# Mutating a minibinder against 4a-hydroxytetrahydrobiopterin dehydratase

The starting design is a 63-residue helical minibinder set against a mostly helical surface of 4a-hydroxytetrahydrobiopterin dehydratase from Fictibacillus. All structures and binding effects here are computational predictions, not experimental measurements.

Target sequence: MTELLTLQEIDRFASRYPEWKLIPGKWMVKKYKFDNYLDGIEFVSEVGQLAESFQHHPHITINYKLVTLKLSTWNVNGLTQADIKMAVLFDEAFSKL

Starting binder sequence: GPEEEARNRALFEEIKAEAEEIARREFGKASPIDVFFVFLDLVKERRESRRFVDFALKHVGEF

Backbone model:
Amino acid sequence: MTELLTLQEIDRFASRYPEWKLIPGKWMVKKYKFDNYLDGIEFVSEVGQLAESFQHHPHITINYKLVTLKLSTWNVNGLTQADIKMAVLFDEAFSKL
Amino acid sequence: GPEEEARNRALFEEIKAEAEEIARREFGKASPIDVFFVFLDLVKERRESRRFVDFALKHVGEF
């Protein structure tokens, strides 16, 4: 069980990952745009594998060539280190496409 | 195989230890998030292999 992120931790993450939009006490969200629909599907497959491996799952929305990932830690109603770690892993998966 | 995994494990521990030292110097303590971010910067700066990066990211829970 991970504790809620402090405001300092949120600030450090936000400075490093400005495309992730964070709402403290709620969730963080990022939109990934793809040139090809199937690249987005492949990305979602990789996201799913990471989520299952770490047992921490995002909300995933696919709108054609736009994939939206939304993270939170539901049992503590906010953001934790798990959300930050998953966000980094998702960005890394995107960069490899 | 086992030899590559042992090399990756050793390298992971080496870079993580360096990240902990840098985090203490720069931020006053080796918090998990700061160590993790410094680790990521070190891996990029050292231009470590894709296979090592994949290994390291599988072990993100150790931060």

The binder's second helix lays Ile33, Phe36 and Phe37 across a patch that includes target Phe13, Ile84 and Val88, while its Asp34 and Asp41 pair with target Arg12 and Arg16. The third helix places Leu57 and Val60 around target Leu89, and its Arg50 and Asp54 form salt bridges with target Glu92 and Lys96.

Each round mutates the best design so far, called the reference, and is judged against it.

## Round 1: Val60Ile/Phe63Trp

Binder Val60, in the third helix, rests against target Phe54, Lys85 and Leu89. The binder's terminal Phe63 makes a backbone hydrogen bond to target Lys85.

Predicted binding is much weaker. Trp63 keeps the hydrogen bond, while Ile60 gains a backbone bond to target Lys85 and loses target Phe54. Extra bulk may fit poorly here, but this round cannot separate the two mutations.

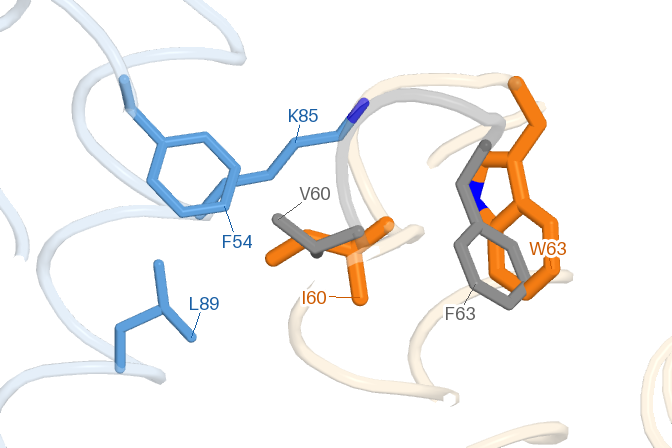
Val60Ile/Phe63Trp beside target Phe54, Lys85 and Leu89, with old side chains gray, new ones orange and target residues blue. These views use one predicted model apiece and draw its polar contacts as dashes; the description keeps to bonds found in a majority of the models.

## Round 2: Glu20Arg/Ser31Thr/Leu57Arg

Binder Glu20, in the first helix, and Ser31, in the following loop, have no consistent partner on the target. Leu57 lies against target Leu89 and Glu92.

The calculation disfavors this variant. Arg20 makes no lasting contact, and Thr31 only grazes target Glu9. Arg57 keeps target Leu89 but brings a positive charge near target Lys96, a possible source of repulsion.

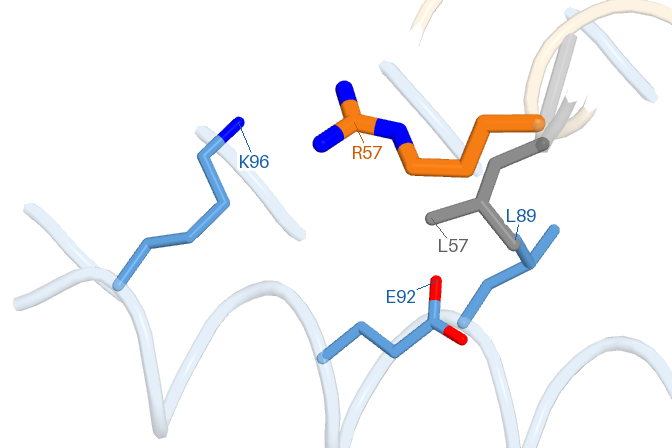
Leu57Arg with target Leu89, Glu92 and Lys96.

## Round 3: Phe36Leu/Asp41Ala

In the binder's second helix, Phe36 covers target Lys85 and Val88, and Asp41 pairs with target Arg16.

Predicted affinity is far lower, and the binder can no longer be placed reliably. Shrinking a hydrophobic side chain while removing a salt bridge probably leaves this helix too little to hold it in position.

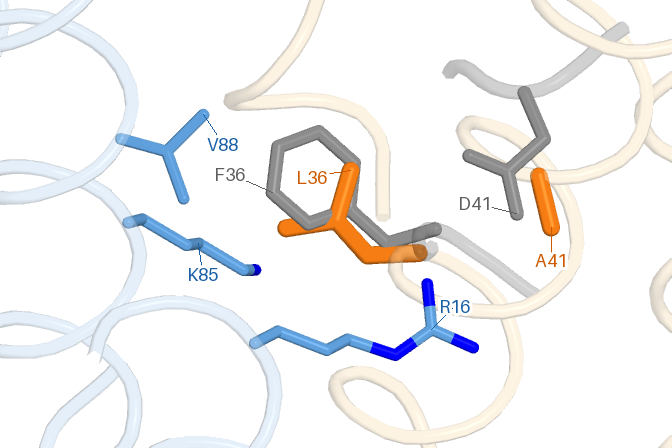
Phe36Leu/Asp41Ala with target Arg16, Lys85 and Val88.

## Round 4: Phe36Glu/Phe63Ile

Both binder phenylalanines meet target Lys85: Phe63 through a backbone hydrogen bond, and Phe36 through packing that extends to target Val88.

This variant is expected to be a much weaker binder, and no dependable binding arrangement emerges. Putting a charged glutamate over a nonpolar valine is plausibly costly, though Ile63 may contribute.

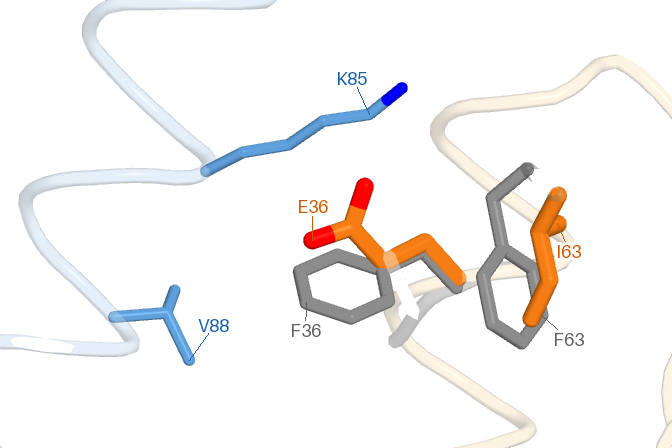
Phe36Glu/Phe63Ile laid onto the reference pose, near target Lys85 and Val88.

## Round 5: Leu40Thr/Val53His

Binder Leu40, in the second helix, brushes target Arg16, Tyr17 and Val88. Val53, in the third, just reaches target Glu92.

The pair is strongly disfavored by the calculation. Thr40 stays in faint contact with target Tyr17 and Val88, and His53 settles against target Glu92. These small changes do not explain the loss, although two more polar side chains might disturb packing between the binder's own helices.

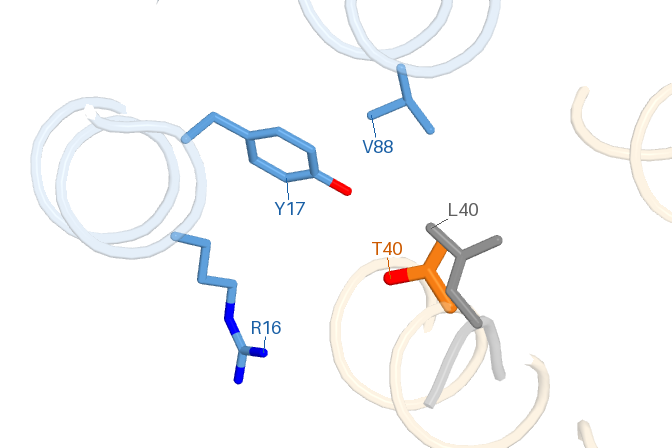
Leu40Thr with target Arg16, Tyr17 and Val88.

## Round 6: Val60Ile

Binder Val60, which contacts target Phe54, Lys85 and Leu89, now gains one carbon with no accompanying mutation.

Predicted binding is essentially unchanged, so the reference stays. Ile60 keeps all three partners. Since it is tolerated alone, the loss in round 1 likely comes from Phe63Trp or from the combination.

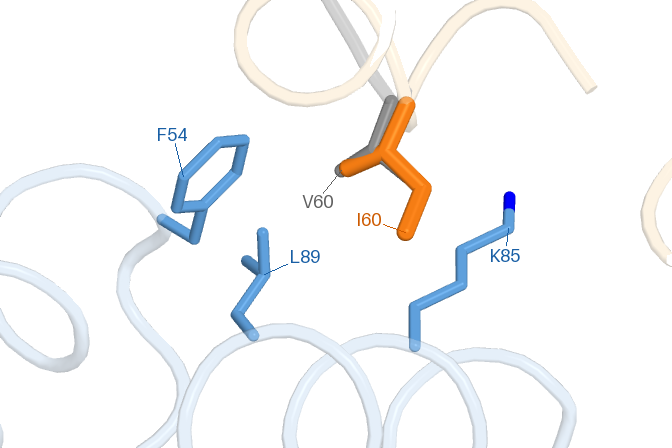
Val60Ile with target Phe54, Lys85 and Leu89.

## Round 7: Leu40Phe/Val60Ala

This pair enlarges binder Leu40, lightly touching target Arg16, Tyr17 and Val88, and trims Val60, seated on target Phe54, Lys85 and Leu89.

Predicted affinity is lower. Phe40 reaches target Val88, Leu89 and Glu92, but the binder shifts. Ala60 loses target Lys85, and binder Phe63 loses its hydrogen bond to that lysine. The new packing seems not to repay the disturbance elsewhere.

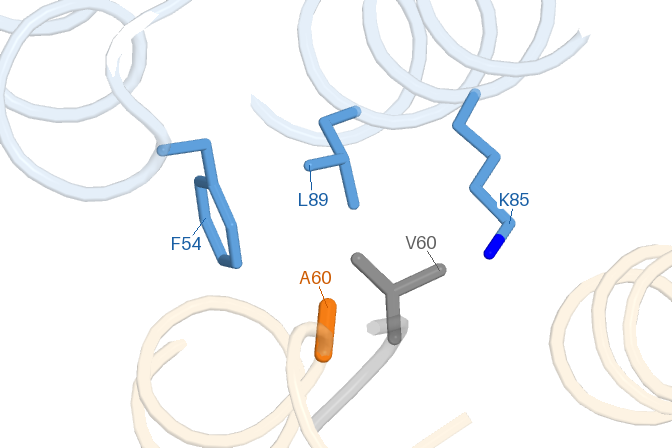
Val60Ala with target Phe54, Lys85 and Leu89.

## Round 8: Asp41Glu

Binder Asp41 forms a salt bridge with target Arg16. Glutamate offers the same charge on a longer side chain.

The result is weaker predicted binding, even though Glu41 keeps the bridge. Charge alone does not appear sufficient: the shorter aspartate may meet the arginine with better geometry or less loss of flexibility.

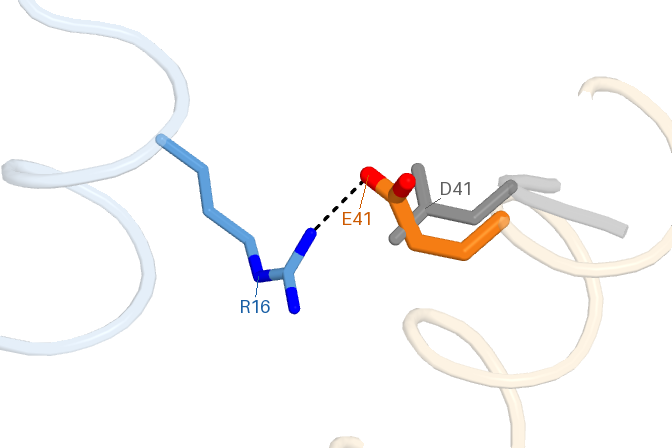
Asp41Glu with target Arg16.

## Round 9: Ser31Asp

Binder Ser31 sits just before the second helix, without a persistent target contact.

The aspartate variant is expected to be a weaker binder. Asp31 finds no stable partner either, and binder Val60 gains a backbone hydrogen bond to target Lys85. The contacts leave this outcome unexplained.

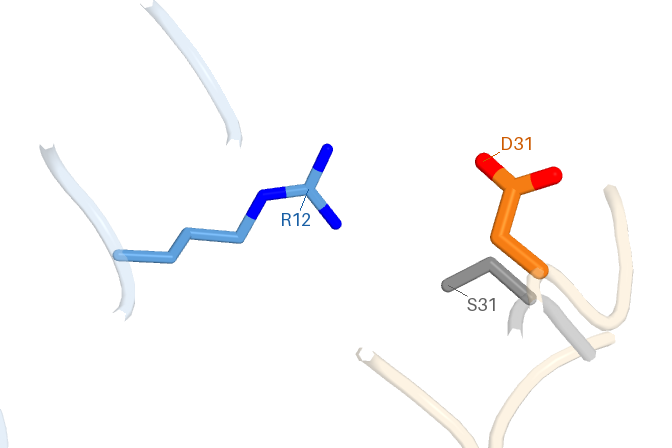
Ser31Asp with target Arg12.

## Round 10: Ile33Val/Arg50Gln

Binder Ile33 nestles among target Glu9, Gln81 and Ile84. Arg50 bridges to target Glu92 but also lies near the positive target Lys96.

Predicted binding is stronger, and this variant becomes the reference. Val33 keeps the same partners, Gln50 hydrogen-bonds to target Glu92, and binder Val60 gains a backbone bond to target Lys85. Neutral glutamine may relieve repulsion while preserving a polar contact, though its effect cannot be separated from that of Val33.

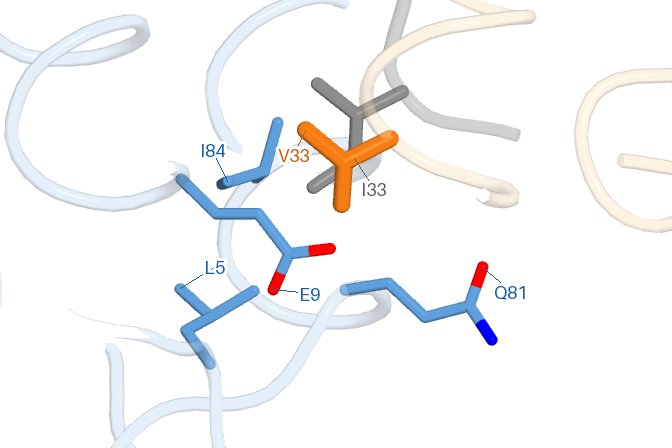
Ile33Val with target Leu5, Glu9, Gln81 and Ile84.

## Round 11: Phe37Asp/Val60Gln

Binder Phe37 lies against target Arg12, Phe13, Arg16 and Ile84, while Val60 contacts target Phe54 and Lys85.

The calculation heavily disfavors the change and yields no trustworthy placement. Aspartate might seem suited to two arginines, but their hydrocarbon stems and nonpolar neighbors form a greasy surface. Losing hydrophobic packing on both binder helices is the likely problem.

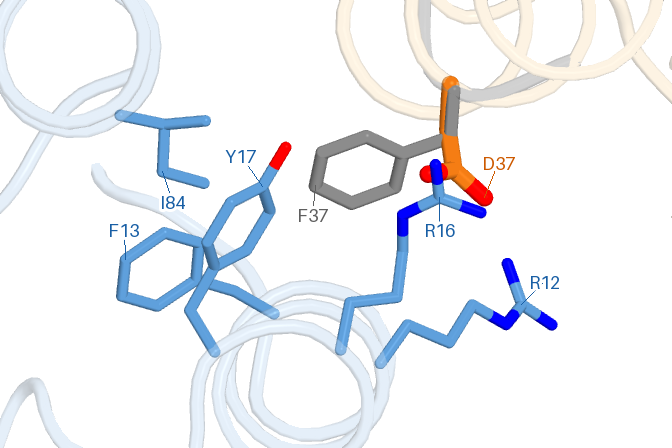
Phe37Asp laid onto the reference pose, among target Arg12, Phe13, Arg16, Tyr17 and Ile84.

## Round 12: Ser31Val/Pro32Arg

In this reference, binder Ser31 skims target Glu9, and Pro32, at the start of the second helix, leans on target Gln81.

Predicted affinity is much lower. Arg32 retains target Gln81, and Val31 only brushes target Gln8 and Glu9. Binder Val33 loses target Gln81, and Gln50 loses its hydrogen bond to target Glu92. Serine followed by proline often starts a helix well, so replacing both may unsettle this turn.

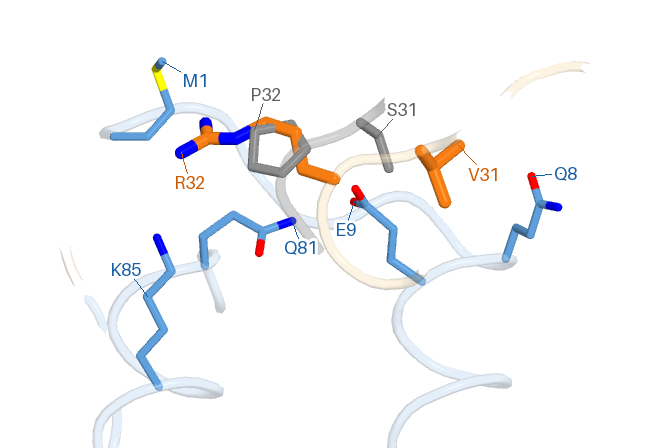
Ser31Val/Pro32Arg with target Met1, Gln8, Glu9, Gln81 and Lys85.

## Round 13: Gly61Phe

Binder Gly61, near the end of the third helix, has no side chain and makes only glancing contact with target Phe54 and Lys85.

The mutation is favored by the calculation and joins the reference. Phe61 reaches target Met1, Phe54, Ala82, Lys85 and Met86. Its ring probably fills a vacant, largely hydrophobic site. That appears to outweigh binder Val60 losing target Phe54 and Gln50 losing its hydrogen bond in this model.

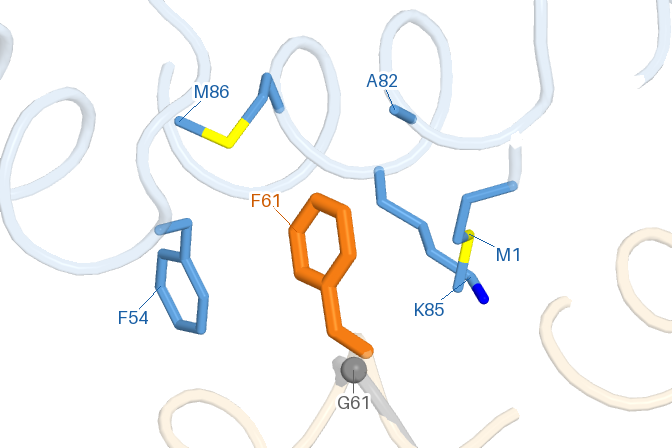
Gly61Phe with target Met1, Phe54, Ala82, Lys85 and Met86.

## Round 14: Phe27Leu/Leu57Phe/Phe63Trp

Binder Phe27, in the first helix, rests on target Arg12, and Leu57 on target Leu89 and Glu92. Phe63 now only grazes target Met1, Gln81 and Lys85.

Together the mutations give weaker predicted binding. Leu27 and Phe57 keep the same partners, and Trp63 makes a backbone hydrogen bond to target Lys85. Binder Val60 loses target Leu89, but other contacts form, so no cause is clear. Trp63 is a suspect because it also appears in round 1.

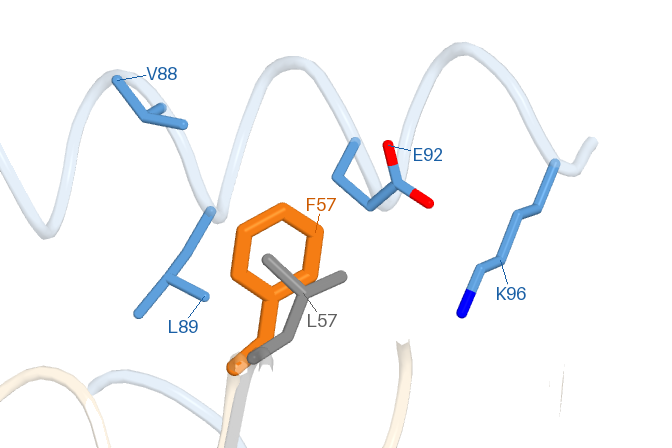
Leu57Phe with target Val88, Leu89, Glu92 and Lys96.

## Round 15: Pro32Lys/Phe37Leu/Lys58Arg

Binder Pro32 contacts target Gln81, and Phe37 spans target Arg12, Phe13, Arg16, Tyr17 and Ile84. Lys58, in the third helix, scarcely reaches target Phe54.

Predicted affinity is higher, and all three mutations are carried forward. Lys32 and Arg58 keep the earlier contacts, while Leu37 retains target Arg12, Phe13 and Arg16. Elsewhere, binder Ser31 hydrogen-bonds to target Glu9, Val33 reaches target Leu5, and Leu40 settles on target Val88.

The smaller leucine may let the helix seat more closely, although no mutation is isolated. Proline is evidently dispensable at binder position 32, which suggests that round 12 suffers from Val31, from arginine specifically, or from their pairing.

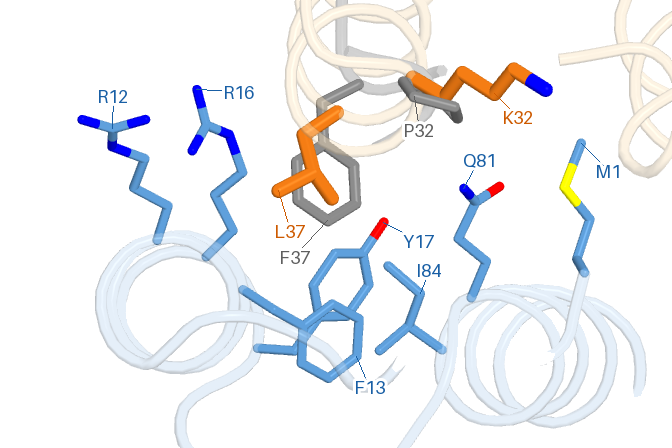
Pro32Lys/Phe37Leu with target Met1, Arg12, Phe13, Arg16, Tyr17, Gln81 and Ile84.

## Round 16: Asp41Gly/Gln50His

Binder Asp41 both lies against target Arg16 and pairs with its charge. In this reference, Gln50 again hydrogen-bonds to target Glu92.

The variant is expected to be a far weaker binder. Gly41 hardly reaches the arginine, and His50 has no consistent partner. The loss of both polar links probably matters, and glycine may also loosen the second helix.

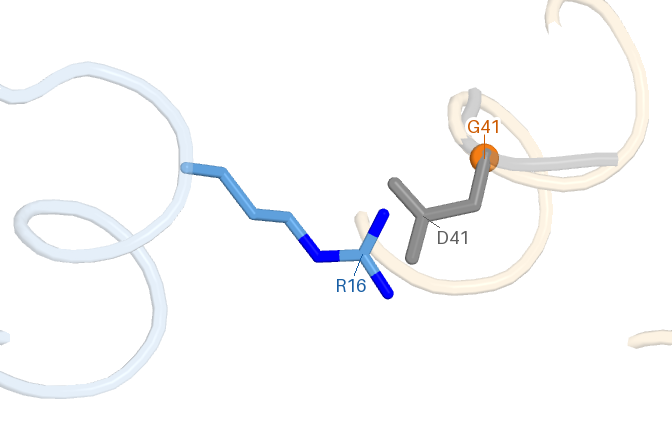
Asp41Gly with target Arg16.

## Round 17: Val33Ala/Asp34Glu/Asp54Glu

Binder Val33 fits among target Leu5, Glu9, Gln81 and Ile84. Binder Asp34 and Asp54 form salt bridges with target Arg12 and Lys96, respectively.

Predicted binding is weaker. Both bridges survive, but Ala33 keeps only target Glu9, and binder Glu34 brings a like charge near that same residue. Glu54, like the aspartate before it, sits near target Glu92. Reduced packing and added repulsion are both plausible causes.

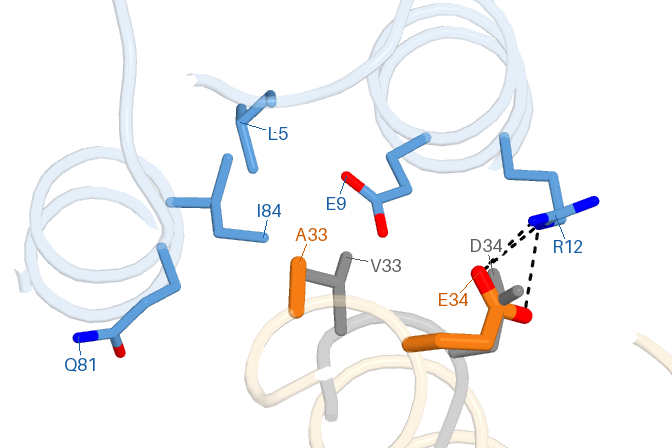
Val33Ala/Asp34Glu with target Leu5, Glu9, Arg12, Gln81 and Ile84.

## The final design: Pro32Lys/Ile33Val/Phe37Leu/Arg50Gln/Lys58Arg/Gly61Phe

The best design is the round 15 variant, which also carries the mutations from rounds 10 and 13. Its predicted binding is much stronger than that of the starting design, and its interface is modelled with confidence.

Final binder sequence: GPEEEARNRALFEEIKAEAEEIARREFGKASKVDVFLVFLDLVKERRESQRFVDFALRHVFEF

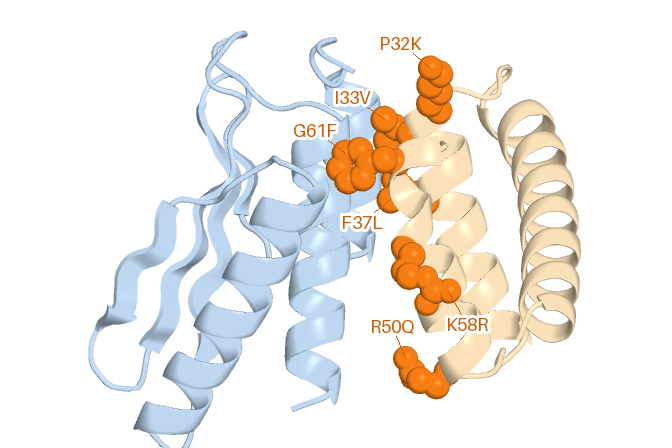
The final complex, with the target pale blue, the binder pale orange and side chains that differ from the start as orange spheres.

## What this target wants from a binder

The predictions favor two helices with a hydrophobic face. On the binder's second helix, Val33 meets target Leu5 and Ile84, Leu37 meets target Phe13, and Phe36 and Leu40 cover target Val88. On the third, Leu57 and Val60 cover target Leu89. The clearest single gain is an aromatic ring at binder position 61, against target Phe54, Ala82, Lys85 and Met86.

Around this face, the favored design pairs binder Asp34, Asp41 and Asp54 with target Arg12, Arg16 and Lys96. The case for a short acid is best at position 41, where even glutamate lowers predicted affinity. Neutral binder Ser31 and Gln50 supply hydrogen bonds to target Glu9 and Glu92.

The calculations disfavor aspartate at binder position 31. They also disfavor variants with charged or polar side chains on the hydrophobic face, alanine at 33, phenylalanine at 40 or 57, or tryptophan at 63, although this evidence comes from combined mutations. Added bulk is favored where it appears to fill an empty site, and keeping or gaining contacts does not by itself ensure stronger predicted binding.